User: The target is an acyltransferase from Actinomycetes, possibly just one domain of it, and the binder is a 90-residue minibinder.

Target sequence: MTVGEDCRILSYQVSAEPWLVTIGDGVTVSSDVLFITHDGAGWLFRDRSTGDRAYRYAPISIGRDCFIGARAVLMPGVRVGDGSVIAAGSVVHRSVPAGVIVGGNPARIISTTDAFARKVGSWRRTTDQRGKTYRDRVDSIVDNHFLPDLVPPDR

Starting binder: GLIKVDALVRISNFNDAKKFVKEVRKHPLFRNVLIYVNRRKDGFLYLVIDLDLVYLEESIRIVKDLAKKMGFKLIIKITEDGKSIDIPIN

The two are predicted to dock like this:
Amino acid sequence: MTVGEDCRILSYQVSAEPWLVTIGDGVTVSSDVLFITHDGAGWLFRDRSTGDRAYRYAPISIGRDCFIGARAVLMPGVRVGDGSVIAAGSVVHRSVPAGVIVGGNPARIISTTDAFARKVGSWRRTTDQRGKTYRDRVDSIVDNHFLPDLVPPDR
Amino acid sequence: GLIKVDALVRISNFNDAKKFVKEVRKHPLFRNVLIYVNRRKDGFLYLVIDLDLVYLEESIRIVKDLAKKMGFKLIIKITEDGKSIDIPIN
């Protein structure tokens, strides 16, 4: 696997074909992310006498300054454009443009990174942390405001 | 100021990272610590392990012993107020 500089990669099992995965500079890959670089579903249409079948291998490319959320799944042939965010638990079956936030299964564009940057401006800073233990440092900056409720679909 | 201490274990590949993480997680002090892979400007891959300041001496000893056993280079990185010092261990 090709990995750029200034990365934070928390997924250690990357792919069965790791040479097909490229990760740009400044990328965070959270825990339990799956990079799937092959598709064996052509087995369903195999030659029954020989076992010959179609089989797909395709690369995955992550641009610079991307954030890949925990337990995301990236399918063969996905390109993630620079500065994009993949929300946790997403299944990404299409390439992602630069500067967007995608989420869900199947993943869809839900916002822009620019809009998220404005929201992040209200967050506490890591330099605000106080305490010797990890827990003390977390507790010193924890945000106790819960997210608003989901809204029913508009009629 | 705010002090952080990280162990940097030089690895060749992600399989080395997986093996090291599996072994170090056996120790209670490392069960829940942040561990990630980073490529530094020297071009090498490092397994970066956030060390607990309360148990720093024992944490360093555990990582040092495991790195020696598995044949990996170890650097202790101390960061204070955004400024860092690297201390080569082996």

Where do they meet?

Advisor: Mainly along the target's N-terminal loop region, from M1 to about Q13. The binder's strand 2 runs beside it, helix 1 rests against it, and a binder loop reaches a separate segment at target K132. Every structure and outcome here is a model's prediction, with no experiment behind it.

User: Take the starting binder as the incumbent. Is complex formation favoured or disfavoured by Y36F?

Advisor: Neither; it is predicted to be about the same, so the incumbent stays. On strand 2, phenylalanine lies against target R8 and L10 just as tyrosine does, suggesting the hydroxyl is dispensable. A salt bridge appears between binder D50 and target R137, without evident benefit.

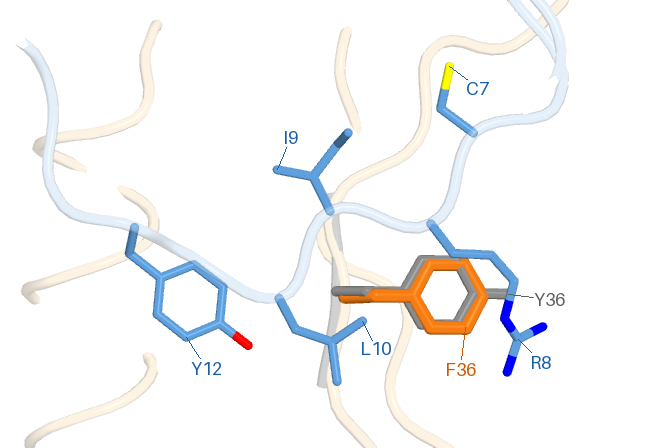
Y36F beside target R8 and L10, with the old side chain gray, the new one orange and target residues blue. Dashes in these pictures mark polar contacts in a single prediction; a bond that most other predictions lack is treated as absent in the text.

User: How would you characterise the impact of A17S/Y36Q/D50N on the bound state?

Advisor: It is predicted to be greatly destabilised, with no reliable pose. A17 in helix 1 and D50 in strand 3 only graze target Y12 and R137, respectively. Losing the ring at 36 is a plausible cause, but the mutations cannot be separated.

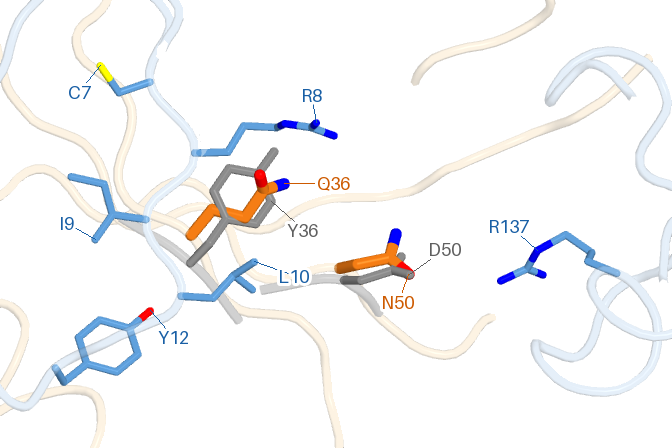
Y36Q and D50N near target R8, L10 and R137.

User: Does N38L hurt or help binding?

Advisor: It hurts, by prediction. N38 on strand 2 hydrogen-bonds to the backbone of target D6 and C7. Leucine has no polar group to do so and only brushes C7, which probably outweighs new contacts elsewhere with target R137 and K132.

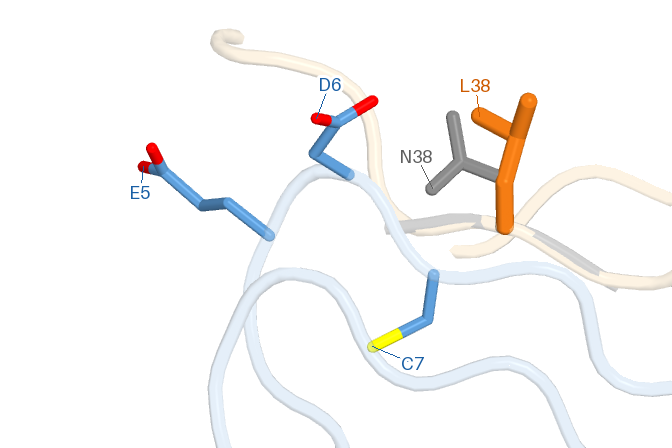
N38L beside target D6 and C7.

User: Might F14W/Y36R/R39K be expected to bind more poorly?

Advisor: Yes, far poorer binding is expected, and no dependable pose emerges. F14 in helix 1 nestles among target M1, V3, I9, Y12 and V14, where tryptophan may be too large. Arginine at 36 could repel target R8, while lysine may not reproduce the hydrogen bond from strand 2's R39 to the target V3 backbone.

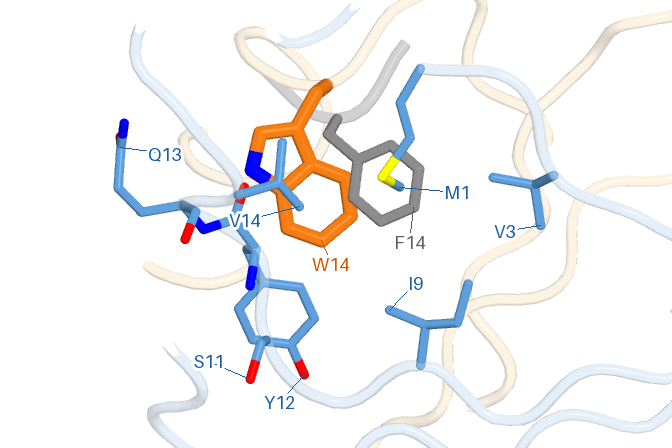
F14W laid onto the earlier design's pose, among target M1, V3, I9, Y12 and V14.

User: Is K4Y favourable or unfavourable for binding?

Advisor: Favourable in the prediction, and this mutant becomes the incumbent. K4 on strand 1 has no lasting target contact, whereas tyrosine hydrogen-bonds to target Q129, and binder L2 and I3 now engage target R137. A neutral ring with a polar tip plausibly suits this basic neighbourhood better than another positive charge.

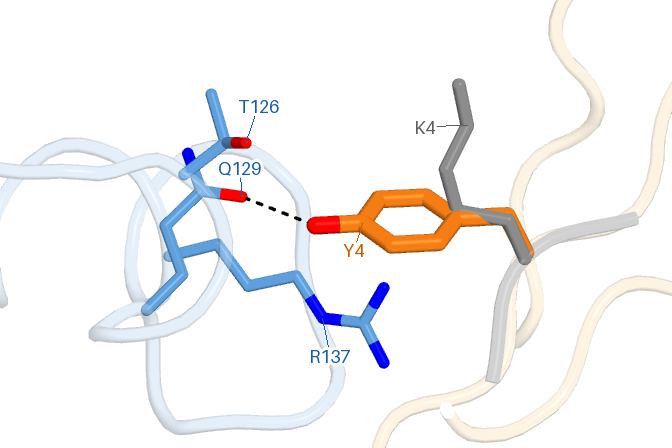
K4Y near target T126, Q129 and R137.

User: Does V37W favour or disfavour the complex?

Advisor: The prediction strongly disfavours it, leaving no credible pose. V37 on strand 2 pairs backbone to backbone with target I9 and leans on target Y12. The bulky indole probably cannot fit while the backbones stay close enough to pair.

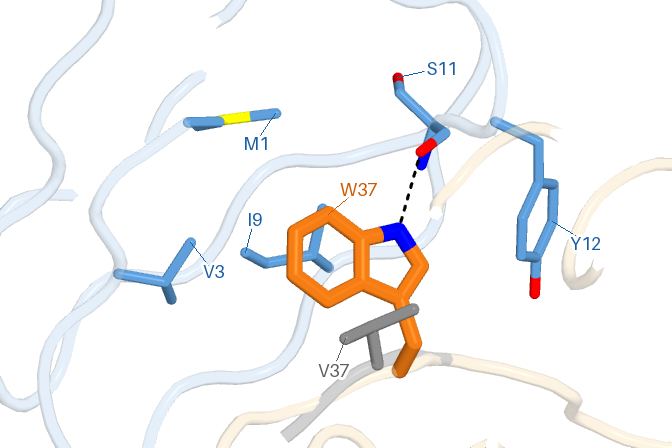
V37W beside target I9 and Y12.

User: What does F14I/Y36F/K41L do to the bound state?

Advisor: It is computed to be much less stable. Isoleucine at 14 keeps target M1 and Y12 and touches V14, but loses V3 and I9. F36 keeps its packing, and loop position 41 only skims target E5 either way. Since Y36F alone looks neutral, an underfilled hydrophobic patch at 14 is the likeliest explanation, though unproven.

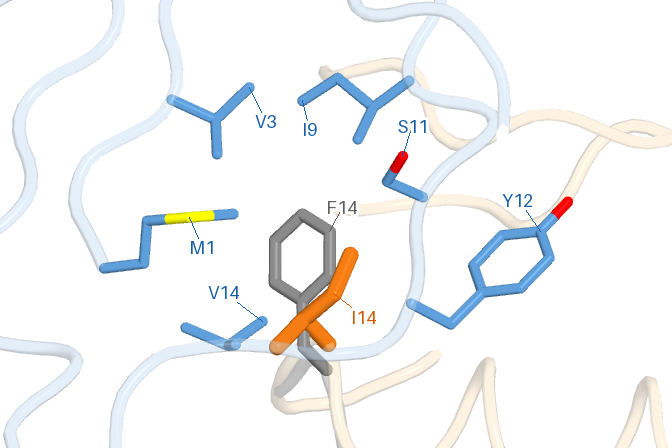
F14I among target M1, V3, I9, Y12 and V14.

User: Say whether R39G hurts or helps.

Advisor: It is predicted to hurt. Glycine makes a backbone hydrogen bond with target G4 but gives up arginine's bond to the V3 backbone and its packing on G4. Binder residues 2 to 4 also lose their hold on target Q129 and R137, so R39 may help position the whole binder.

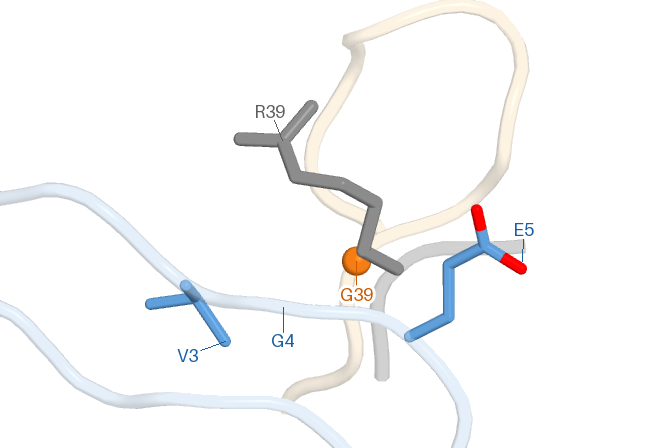
R39G beside target V3, G4 and E5.

User: Would you expect K18D/N38T to bind more poorly?

Advisor: No; it is predicted to bind better and takes over as incumbent. In helix 1, K18 rests against target Q13, and aspartate adds a hydrogen bond to it. T38 keeps the bond to the target C7 backbone but loses the one to D6, along with asparagine's packing. Threonine suits strands and, unlike leucine, can hydrogen-bond, but either mutation could supply the gain.

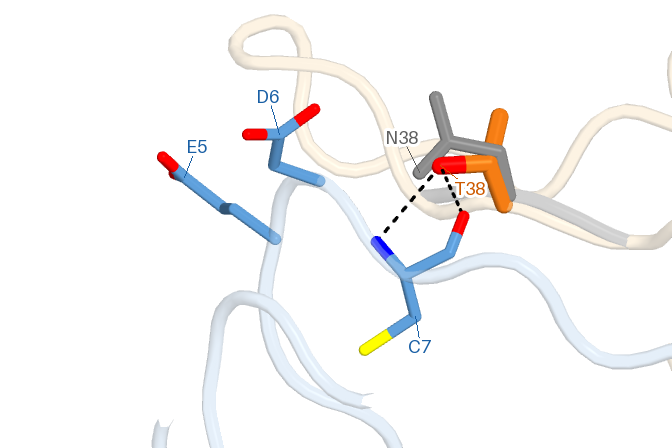
N38T beside target E5, D6 and C7.

User: Is L2N/L34I/V54P favourable or unfavourable?

Advisor: It is computed to be favourable, making it the new incumbent. All three sit in binder loops. L2 lies against target T127 and Q129, whereas asparagine hydrogen-bonds to the Q129 backbone and packs on R130. Position 34 moves from grazing target R8 and L10 to packing on Y134, and proline at 54 adds target K132 to valine's contact with T133.

Binder D52 and L53 also gain hydrogen bonds to the backbone of target Y134 and K132, respectively. Proline may stiffen their loop in a helpful shape, although no mutation is isolated here.

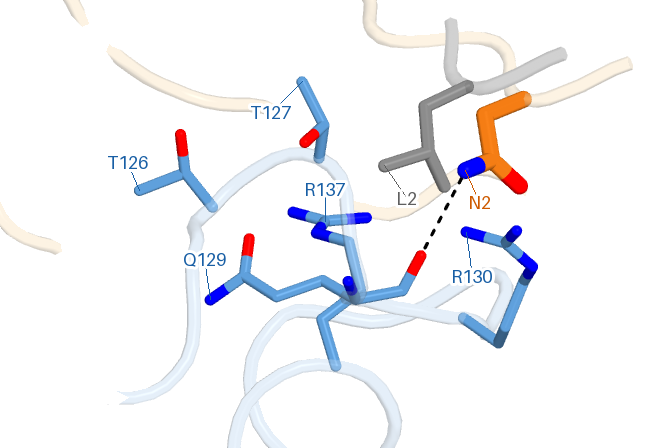
L2N near target T127, Q129 and R130.

User: Is complex formation favoured by Y4R/F14V/Y36K, or disfavoured?

Advisor: Heavily disfavoured, according to the prediction, which finds no convincing pose. In the incumbent, Y4 bonds to target Q129 and packs on R137. This mutant puts positive charges near target R137 and R8 and shrinks the hydrophobic side chain at 14; any of these could contribute.

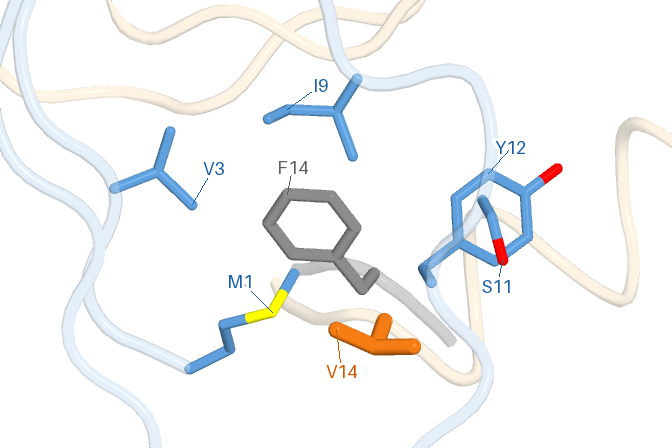
F14V among target M1, V3, I9 and Y12.

User: How does Y4T/I35T/L53K affect the bound state?

Advisor: The modelled bound state is greatly destabilised. T4 and K53 make no persistent contact, giving up target Q129 and R137, and K132, respectively; lysine may be repelled by K132. In the loop before strand 2, T35 keeps isoleucine's backbone hydrogen bond to target Y12 and adds another, but binder V21 slips off that ring. Binder N2 and D52 lose contacts too.

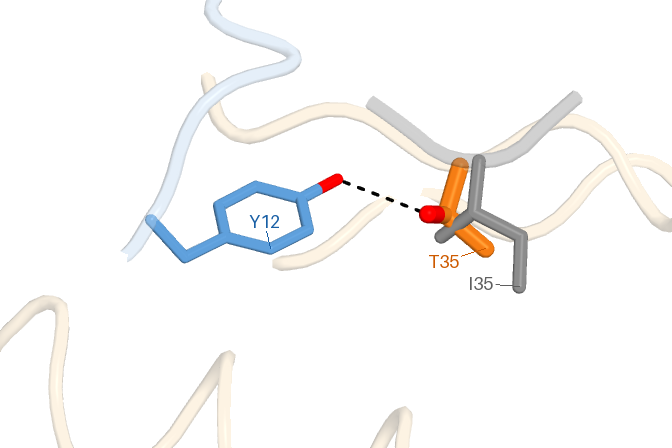
I35T beside target Y12.

User: Does V21F/D52K/L53Y help binding or hurt it?

Advisor: It is predicted to hurt badly. F21 in helix 1 still packs on target Y12, but K52 and Y53 lose their bonds to the backbone of target Y134 and K132 and hardly reach them. Binder N2 and Y4 also let go of target Q129. Reversing the charge at 52 beside a basic segment is a reasonable suspect, as is the bulk at 53.

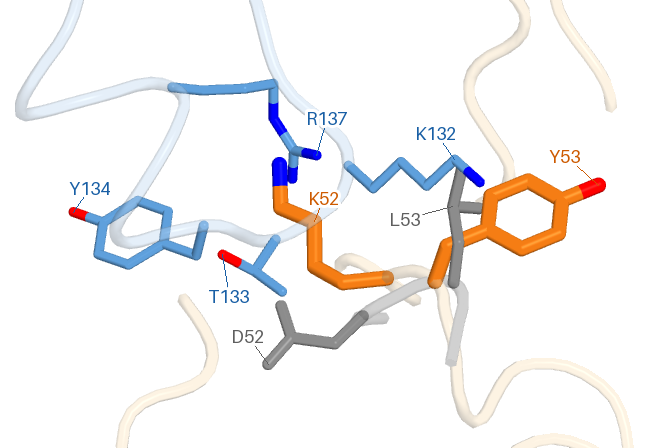
D52K and L53Y near target K132, T133 and Y134.

User: Might I35W/Y36I be expected to bind more poorly?

Advisor: Yes, much weaker binding is expected. I36 still touches target R8 and L10, while W35 replaces the backbone hydrogen bond to target Y12 with packing. Binder V21 and V37 lose Y12, although D18 gains a bond to it. The indole may be displacing the side chains that normally cradle this tyrosine.

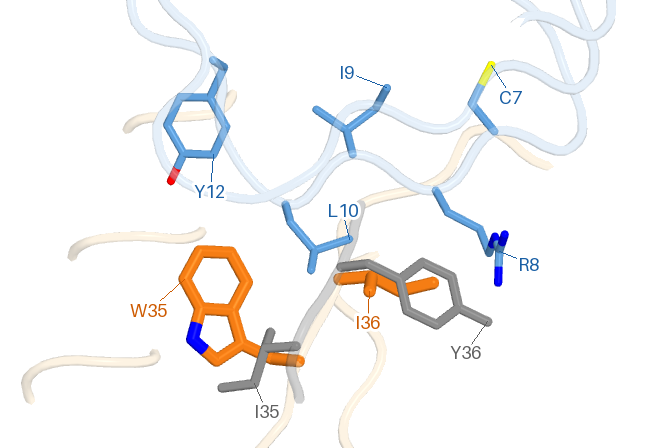
I35W and Y36I near target R8, L10 and Y12.

User: State whether N2Q is favourable or unfavourable.

Advisor: Neither; it looks neutral in the prediction, and the incumbent keeps N2. Glutamine still packs on target R130 and shifts the hydrogen bond from the Q129 backbone to that of G131. This target loop seems to accept an amide of either length.

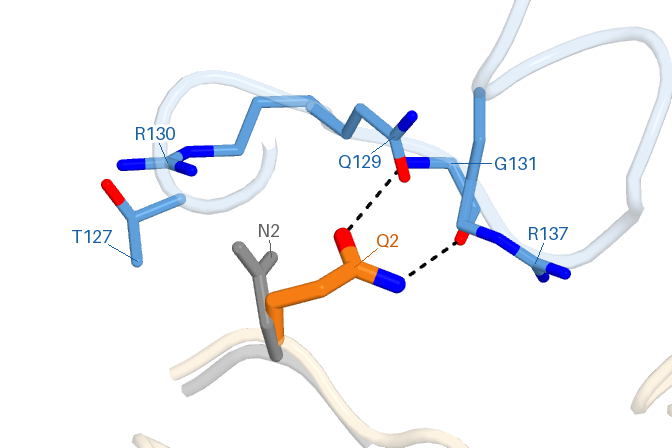
N2Q near target Q129, R130 and G131.

User: Does R39Q/D52S favour or disfavour complex formation?

Advisor: It is predicted to disfavour it. Q39 retains the backbone pairing with target D6 that R39 has in the incumbent, but loses V3 and G4. S52 leaves target T133 and Y134, and binder L53 loses its backbone bond with K132. Both replacements are shorter and uncharged, and both may fall short of their partners.

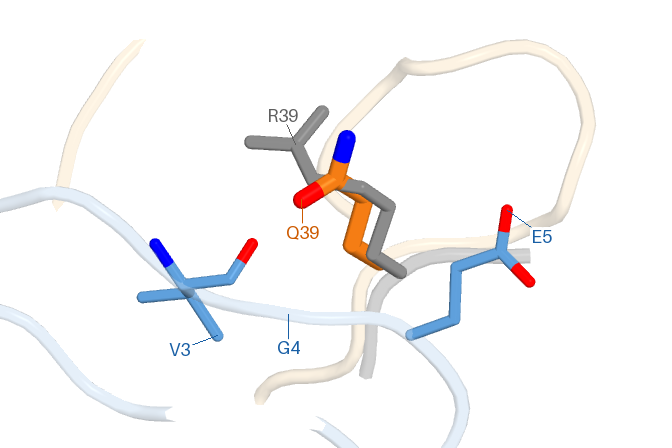
R39Q beside target V3, G4 and E5.

User: What is the impact of Y4E/F14L/I35Y on the bound state?

Advisor: A large destabilisation is predicted. E4 finds no stable partner, so an opposite charge near target R137 does not seem to replace the tyrosine. L14 keeps target M1 and Y12 but, like isoleucine, misses V3 and I9. Y35 loses the backbone bond to target Y12, as tryptophan does.

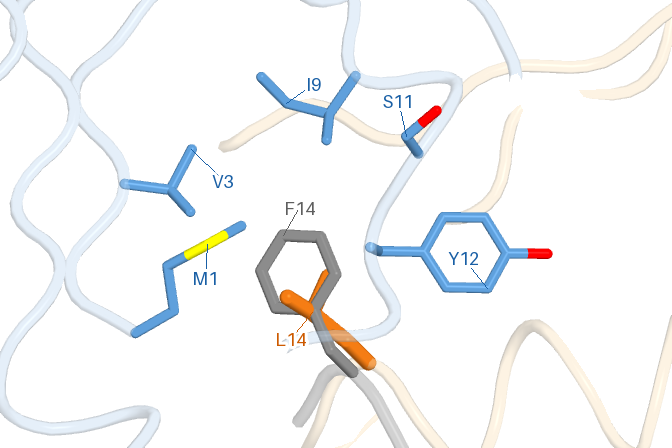
F14L among target M1, V3, I9 and Y12.

User: Does Y4T/R39Y/D50Q hurt or help?

Advisor: It hurts considerably in the prediction. T4 again makes no lasting contact. Y39 packs on target V3 but loses the hydrogen bonds to V3 and D6, and neutral Q50 cannot keep the incumbent's salt bridge to target R137. The losses may add up, but their shares are unknown.

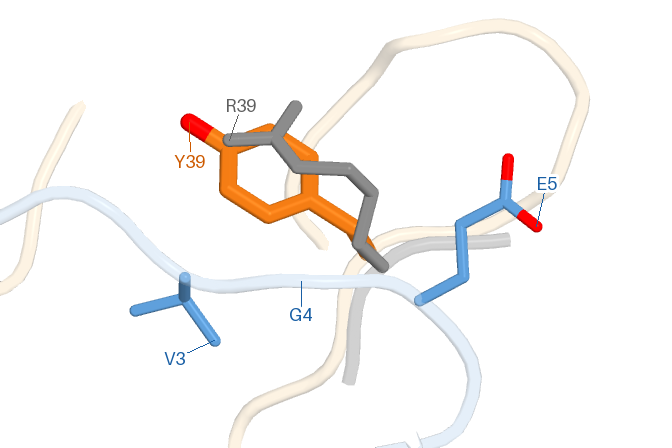
R39Y beside target V3, G4 and E5.

User: Which design comes out best overall?

Advisor: The incumbent carrying L2N/K4Y/K18D/L34I/N38T/V54P. It is predicted to bind far better than the starting binder, with a confidently modelled interface.

Final binder: GNIYVDALVRISNFNDADKFVKEVRKHPLFRNVIIYVTRRKDGFLYLVIDLDLPYLEESIRIVKDLAKKMGFKLIIKITEDGKSIDIPIN

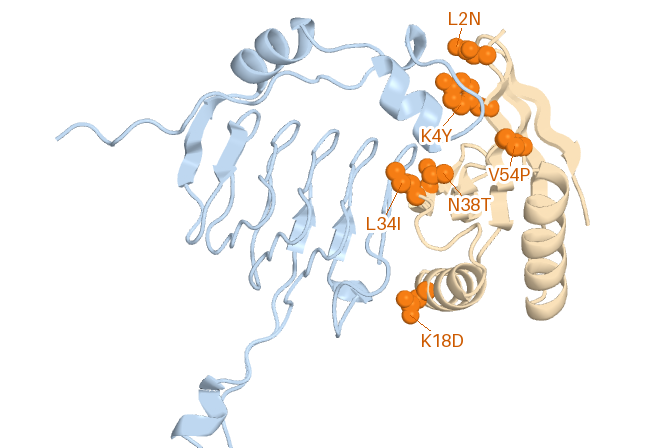
The final complex, with the target pale blue, the binder pale orange and side chains that differ from the start as orange spheres.

User: So what does this target want from a binder?

Advisor: Along the target's N-terminal region, the predictions favour a closely paired strand: compact valine at binder 37, a hydrogen-bonding threonine or asparagine at 38, and arginine at 39 reaching the target V3 backbone. Binder F14 covers target M1, V3, I9 and Y12, while V21 and the backbone of I35 help hold Y12. Tyrosine or phenylalanine serves at 36, and aspartate at 18 sits against target Q13.

At the target's basic segment from Q129 to R137, they favour tyrosine at binder 4 and an amide at 2, alongside D50 paired with target R137, I34 on Y134, and the D52, L53, P54 loop following K132 to Y134.

They argue against tryptophan at 37, leucine at 38 and glycine at 39, each tested alone. Less certainly, since the evidence comes from combined mutations, they discourage replacing F14 or Y4, putting large aromatics at 35, removing the acids at 50 and 52, and adding positive charge at 36, 52 or 53.